The target is bacterial elongation factor P.

Target sequence: MIAANDVRPGMIVEMDNGLYTCTDFQHVKPGKGGAFVKAKFKNFYTGSIADKTLRPEEKFHLVKIFKKNVSFLYQSQDNYVFMDSDSYEQVEVSRDKVGSATGFLKENDDVCLLSRDDTGEVMGVELPTAVNLTVTETDHGFKGNTVSGATKPATMETGLSILVPLFINVGDVLRVDTRTSEYIERA

Starting minibinder: HSERFAEEMPRIRKKALRLAILQYRKMRAKKGGGALSREEKRKVIDFFLTTLERFMEDFLAKQ

Co-folded model of the target and the binder:
Amino acid sequence: MIAANDVRPGMIVEMDNGLYTCTDFQHVKPGKGGAFVKAKFKNFYTGSIADKTLRPEEKFHLVKIFKKNVSFLYQSQDNYVFMDSDSYEQVEVSRDKVGSATGFLKENDDVCLLSRDDTGEVMGVELPTAVNLTVTETDHGFKGNTVSGATKPATMETGLSILVPLFINVGDVLRVDTRTSEYIERA
Amino acid sequence: HSERFAEEMPRIRKKALRLAILQYRKMRAKKGGGALSREEKRKVIDFFLTTLERFMEDFLAKQ
């Protein structure tokens, strides 16, 4: 448990049927009346931000996150199945908790699962900052079509659609930024 | 008996086996390429059977 007055940006707390990351904190001591805390909380799953005014002594359950090294194995219906790199046990993660990472996961890729320390529940997937993906569909580049900065859509082997330079062809392996979904370079 | 089952079972088995071989290779690499213990070999077998069962359940759910 942690008091509202002790919550700082980056901490994760459980409240109101969900998990929230504190993104902003202000302790306020007005000239009249009691002190209070103004804080912003971002829902861990939806990303919604809520402003809260709290009593300094109000208690919350502090949630610590740990990372587990895993390899992605396969998708089964709406579940993504990973293998723990240490125990070799299979761990199922729902599509909702994998989120946008689905566009970057290849079989046998090493990633991290984000889990609550208190329950062991998997909350999400942390990708490397960049991954290599093979182009499966894109339009042909045209000779003489050399406008600087021009781009075209390309579909990656995972189904992800990104914008790429015109010189990219089907079969090319691209390094892609997992945070922005942007083409970085040919791999 | 079904034509769809007869066509899909070899694919399902082959996919489950490929994943089990990848697990086997990762387990060996972690210990420097040495032979797996009896218990480690059992984990590979259990992994294969679990994976195969899930693939079969997914196929049957689509019938």

Nothing here comes from a binding experiment; every structure and outcome is a prediction.

The first candidate put F55L into helix 2 of the starting design, which served as the initial reference. That design had no reliable placement on the target, so F55 had no assignable partners. Here's what F55L did: it left predicted affinity about the same. The binder still did not settle anywhere, and the reference stayed.

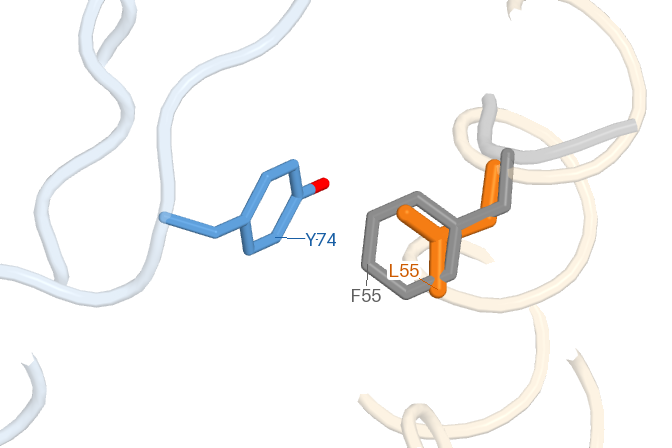
Binder substitution F55L near target Y74, with the old side chain gray, the new one orange and target residues blue. Here and below, any dashes link polar atoms that lie close in one sampled model; the text follows the consensus of the predictions, so the two can differ.

Next came P10K+F55L, adding a helix 1 substitution at another position without defined contacts. The pair was predicted to be about as tight as the reference. Replacing proline often helps a helix, but no dependable binding mode emerged here.

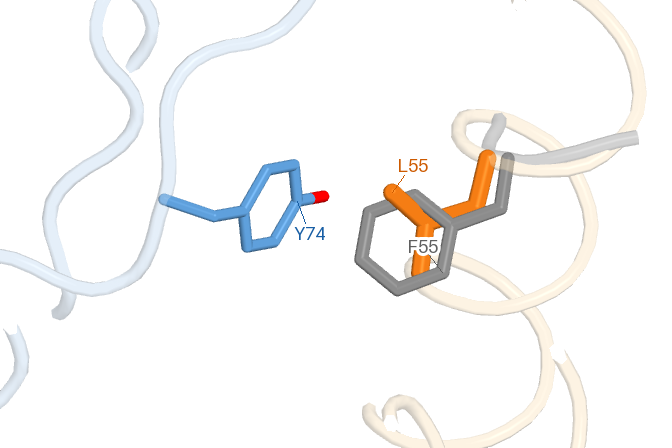
The F55L half of the pair, with target Y74.

K26V+F55Q changed one residue in each helix, again with no known partners. When it was introduced, predicted binding weakened. The placement remained uncertain, so contacts could not explain the drop.

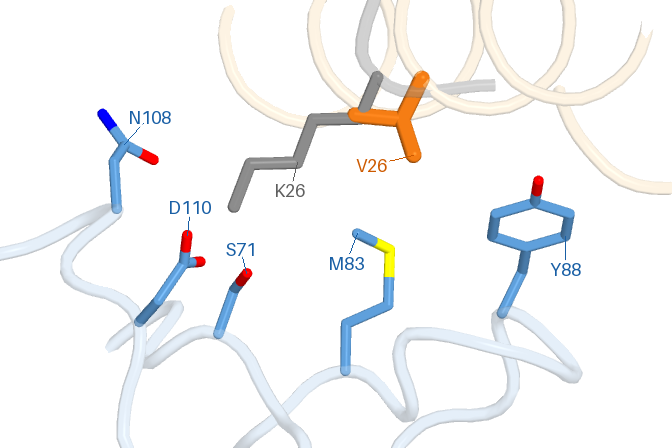
K26V with target S71, M83, Y88, N108 and D110.

Q23E+M27I altered two helix 1 residues a turn apart, neither with established contacts. Here's what that did: it lowered predicted affinity. No convincing complex formed, and the effects of the acid and the branched side chain could not be separated.

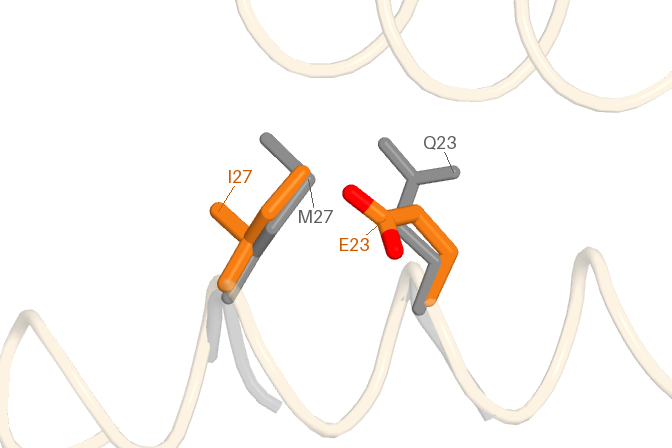
Q23E+M27I, with the old binder laid onto the new pose and no target residue near enough to draw.

Q23L replaced the same glutamine, still without defined partners, on its own. The modelled verdict was probably tighter than the reference. The binder now took up a definite position, with L23 against target M83 and Y88. Leucine plausibly supplied a nonpolar anchor for that methionine and aromatic ring, which a polar glutamine would suit less well. This candidate became the reference.

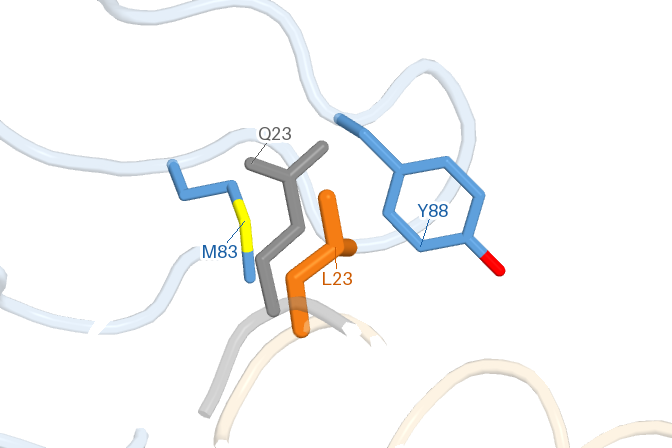
Q23L with target M83 and Y88.

F47L+T51E moved to helix 2. Binder F47 had rested on target L73, M83 and Q90, while T51 lay against target Y74 and hydrogen-bonded to Q90. With both substitutions in, predicted binding was greatly weakened, and the defined pose disappeared. Leucine may have covered less of the patch than the ring did, or glutamate may have brought too much bulk and charge beside Y74.

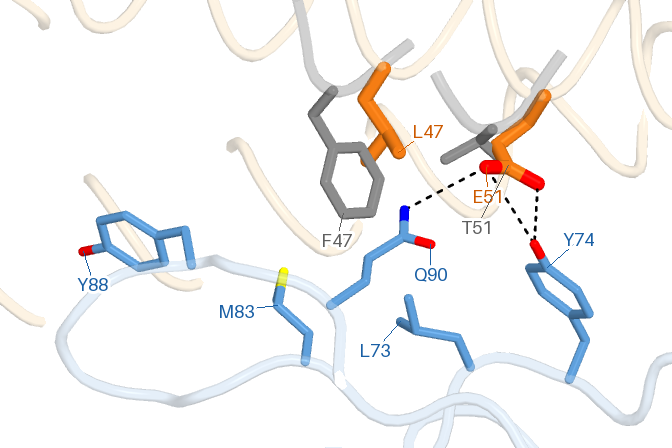
F47L+T51E with target L73, Y74, M83, Y88 and Q90.

K43R changed a helix 2 lysine that made no persistent contact with the target. It kept predicted affinity essentially unchanged. R43 hydrogen-bonded to the backbone of target S87 and leaned on Y88. Elsewhere, binder L19 reached target L73, while binder D58 stopped packing against target S76. The added contacts were apparently worth little overall, and the lysine stayed.

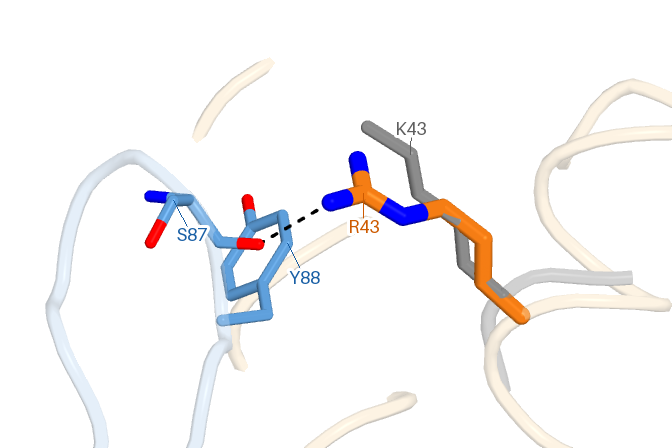
K43R with target S87 and Y88.

F47A+D58L removed the ring that covered target L73, M83 and Q90, along with the aspartate that touched and hydrogen-bonded to target S76. The prediction flagged it as probably looser than the reference. The binder could no longer be placed reliably. A gap left by the phenylalanine would fit both candidates that changed position 47, although each carried a second substitution that could have contributed.

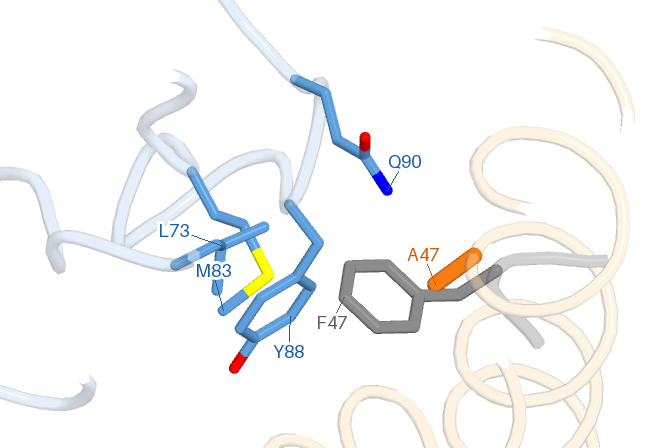
F47A with target L73, M83, Y88 and Q90.

R18Y+K30H replaced two basic residues in helix 1: R18 had formed a salt bridge with target E107, and K30 one with target D86. When the pair was introduced, predicted binding weakened. Y18 only grazed target N108 and H30 found no lasting partner, though binder R54 gained packing against target E92. Losing the charge pairing with the target's acidic loops was the likely cost.

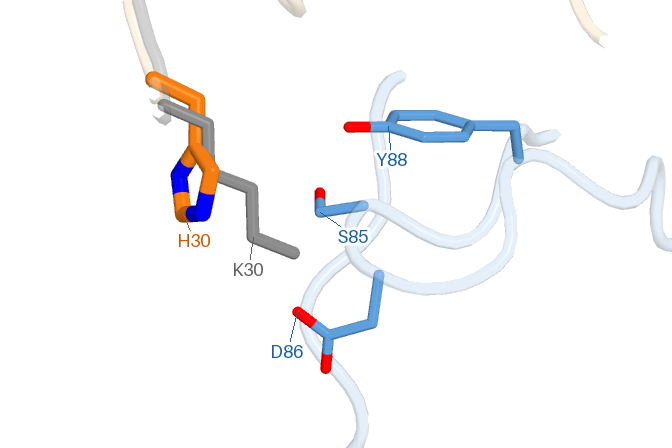
K30H with target S85, D86 and Y88.

In M27W+R54S, the old methionine had touched target Y88, and the old arginine had lain along target Y74 and S76 while forming a salt bridge with E92. Here's what the combination did: it lowered predicted affinity. With no trustworthy pose left, I can only suggest that tryptophan crowded Y88, that serine was too short to replace arginine, or both.

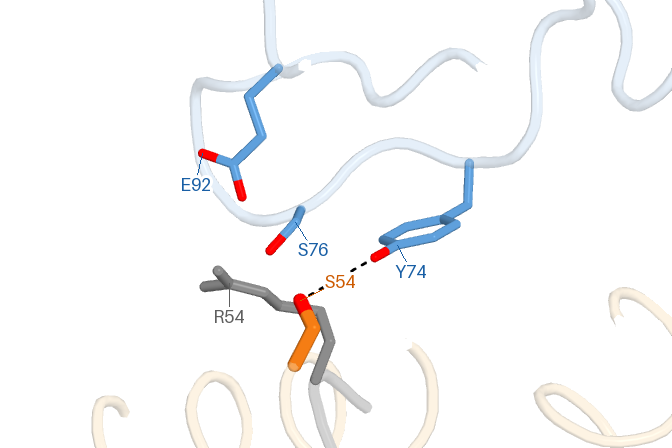
R54S with target Y74, S76 and E92.

L23W+K26Y put two aromatics into helix 1. L23 had sat on target M83 and Y88; K26 had touched M83, hydrogen-bonded to target S71 and paired with target D110. This one was computed to be far looser than the reference, and its docking became uncertain. Tryptophan may have overfilled the leucine's space, while tyrosine could not offer the positive charge that had complemented D110.

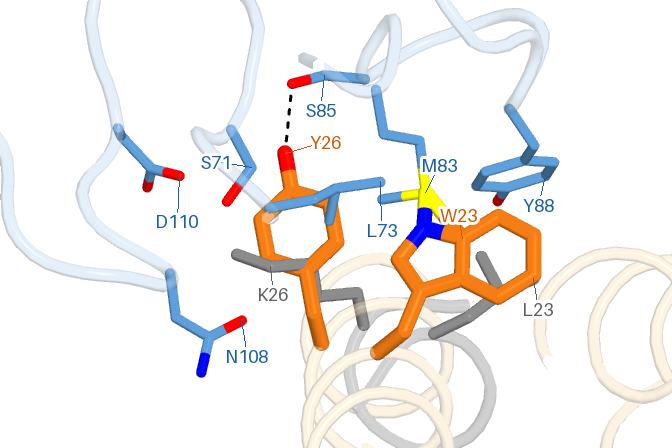
L23W+K26Y with target S71, L73, M83, S85, Y88, N108 and D110.

A6R+M27I changed an alanine with no regular target partner and the methionine beside target Y88. Once these were introduced, predicted binding was left essentially unchanged. R6 also went unpartnered, and I27 preserved the contact with Y88, suggesting that a similarly sized aliphatic side chain could do the methionine's job. Neither substitution was kept.

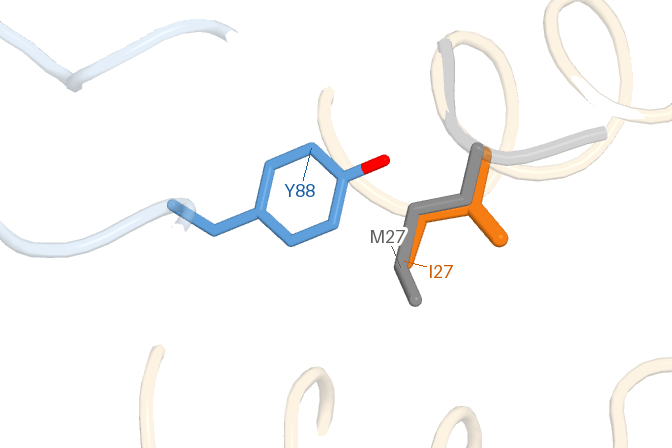
M27I with target Y88.

L22T+L23D made two neighboring leucines polar. L22 had contacted target N108, and L23 target M83 and Y88. The change sharply lowered predicted affinity, and the binder lost its clear placement. Burying an aspartate against a nonpolar patch would be costly, consistent with the earlier benefit of leucine at 23, but L22T may have shared the blame.

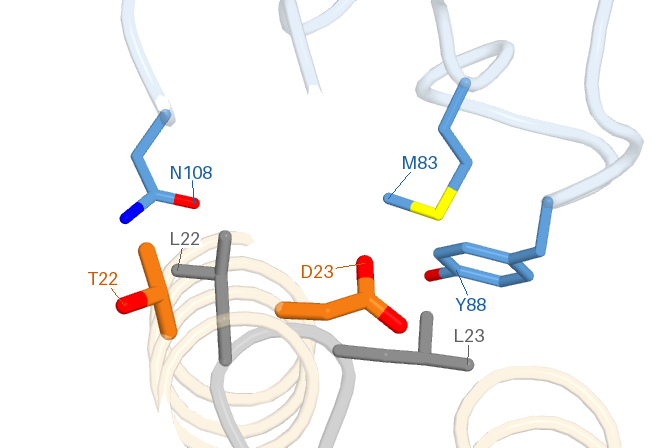
L22T+L23D with target M83, Y88 and N108.

K30R+T50E replaced the lysine paired with target D86 and a threonine that only brushed target Q90. The prediction flagged it as probably tighter than the reference. R30 kept the salt bridge and added hydrogen bonds to the D86 backbone and to target Y88, while E50 lay against Q90. Arginine's extra donors and glutamate's longer reach could each have helped. Both were carried forward with Q23L as the new reference.

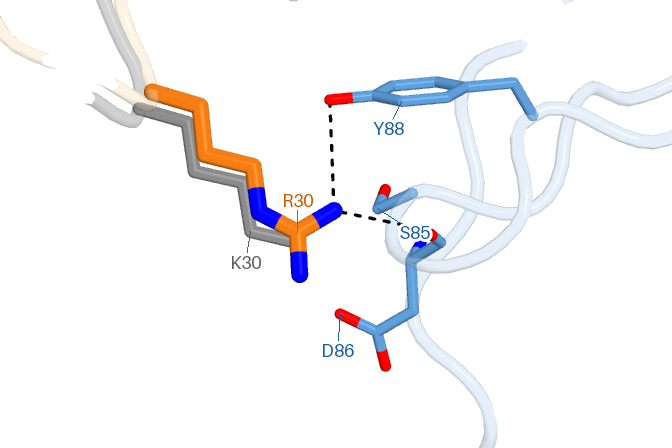
K30R with target S85, D86 and Y88.

L19A+T51S shortened a side chain on each helix. L19 had touched target Y74 and E107, and T51 had packed against Y74 and hydrogen-bonded to target Q90. When both went in, predicted binding improved greatly. A19 sat against target L73 and Y74, and S51 kept the threonine's contacts while adding a hydrogen bond to Y74.

Contacts shifted elsewhere too. Binder K15 gained a salt bridge to target E107, binder L22 reached target M83, and binder R30 traded its salt bridge with target D86 for packing. Binder K26 lost hydrogen bonds to target S71 and N108. Smaller side chains probably let the helices seat better around Y74, though neither substitution was tested alone. This became the reference.

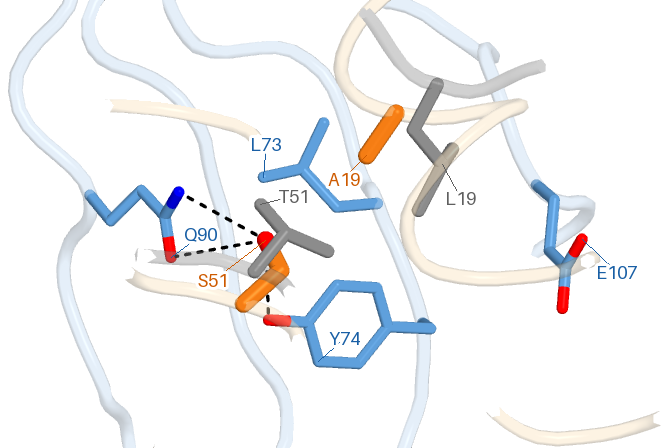
L19A+T51S with target L73, Y74, Q90 and E107.

M27F put a ring in place of the methionine resting on target Y88. Here's what it did: it lowered predicted affinity. F27 still touched Y88, but binder R30 lost its hydrogen bonds to the backbone of target S85 and D86, as well as its packing on D86. The bulkier, stiffer side chain likely displaced the arginine from that loop, so methionine remained in the reference.

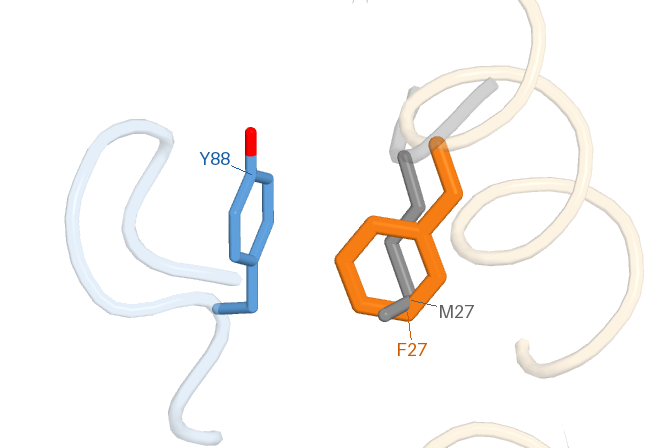
M27F with target Y88.

K43G removed a side chain that had no lasting hold on the target. In the model it was probably indistinguishable from the reference. G43 made no persistent contact either, and together with K43R this suggested that the position mattered little. It was not kept.

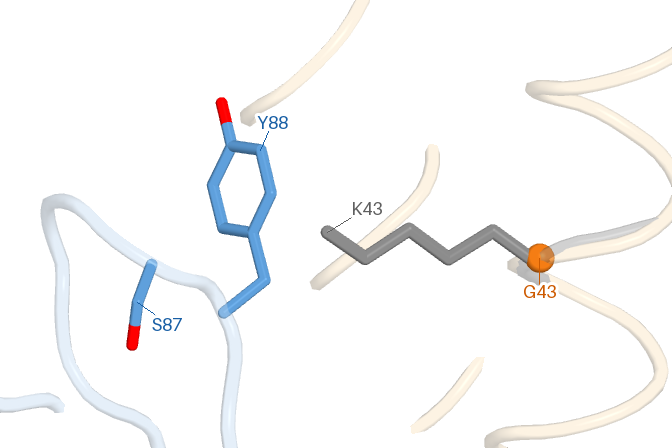
K43G with target S87 and Y88.

The best design overall carried L19A+Q23L+K30R+T50E+T51S. It was predicted to bind far better than the start, with a confidently modelled interface.

Final sequence: HSERFAEEMPRIRKKALRAAILLYRKMRARKGGGALSREEKRKVIDFFLESLERFMEDFLAKQ

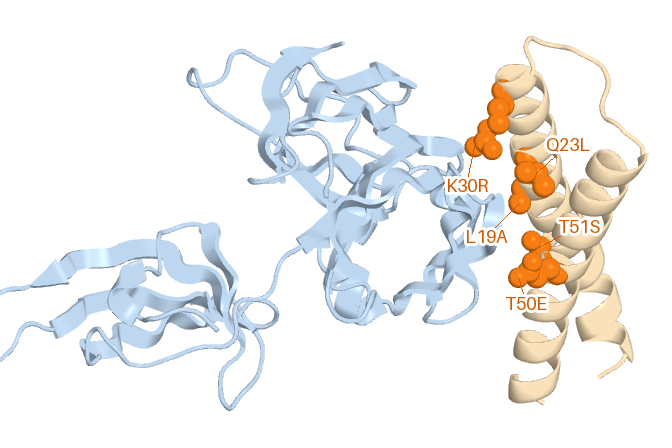
The whole final complex, with the target pale blue, the binder pale orange and side chains that differ from the start as orange spheres.

The predictions favored two helices covering the target's strand residues L73, Y74, M83 and Y88. On the binder, leucine at 23 was the clearest individual gain, alongside nonpolar contacts from L22, M27, F47 and F55. Position 27 accepted methionine or isoleucine. Beside target Y74, the favored combination was small: alanine at binder 19 with a hydrogen-bonding serine at 51.

Around that core, the models favored basic residues facing the target's acids: binder K15 and R18 toward target E107, K26 toward target D110, and R54 toward target E92. Binder R30 held the backbone of the target's S85–D86 loop, E50 lay on target Q90, and D58 and K62 met the target around S76 and Q77.

The predictions argued against phenylalanine at binder 27. With less certainty, because those substitutions came in pairs, they also disfavored acids or tryptophan at 23, smaller residues at 47, glutamate at 51, and removing the basic residues at 18, 26, 30 or 54. Position 43 appeared largely free to vary.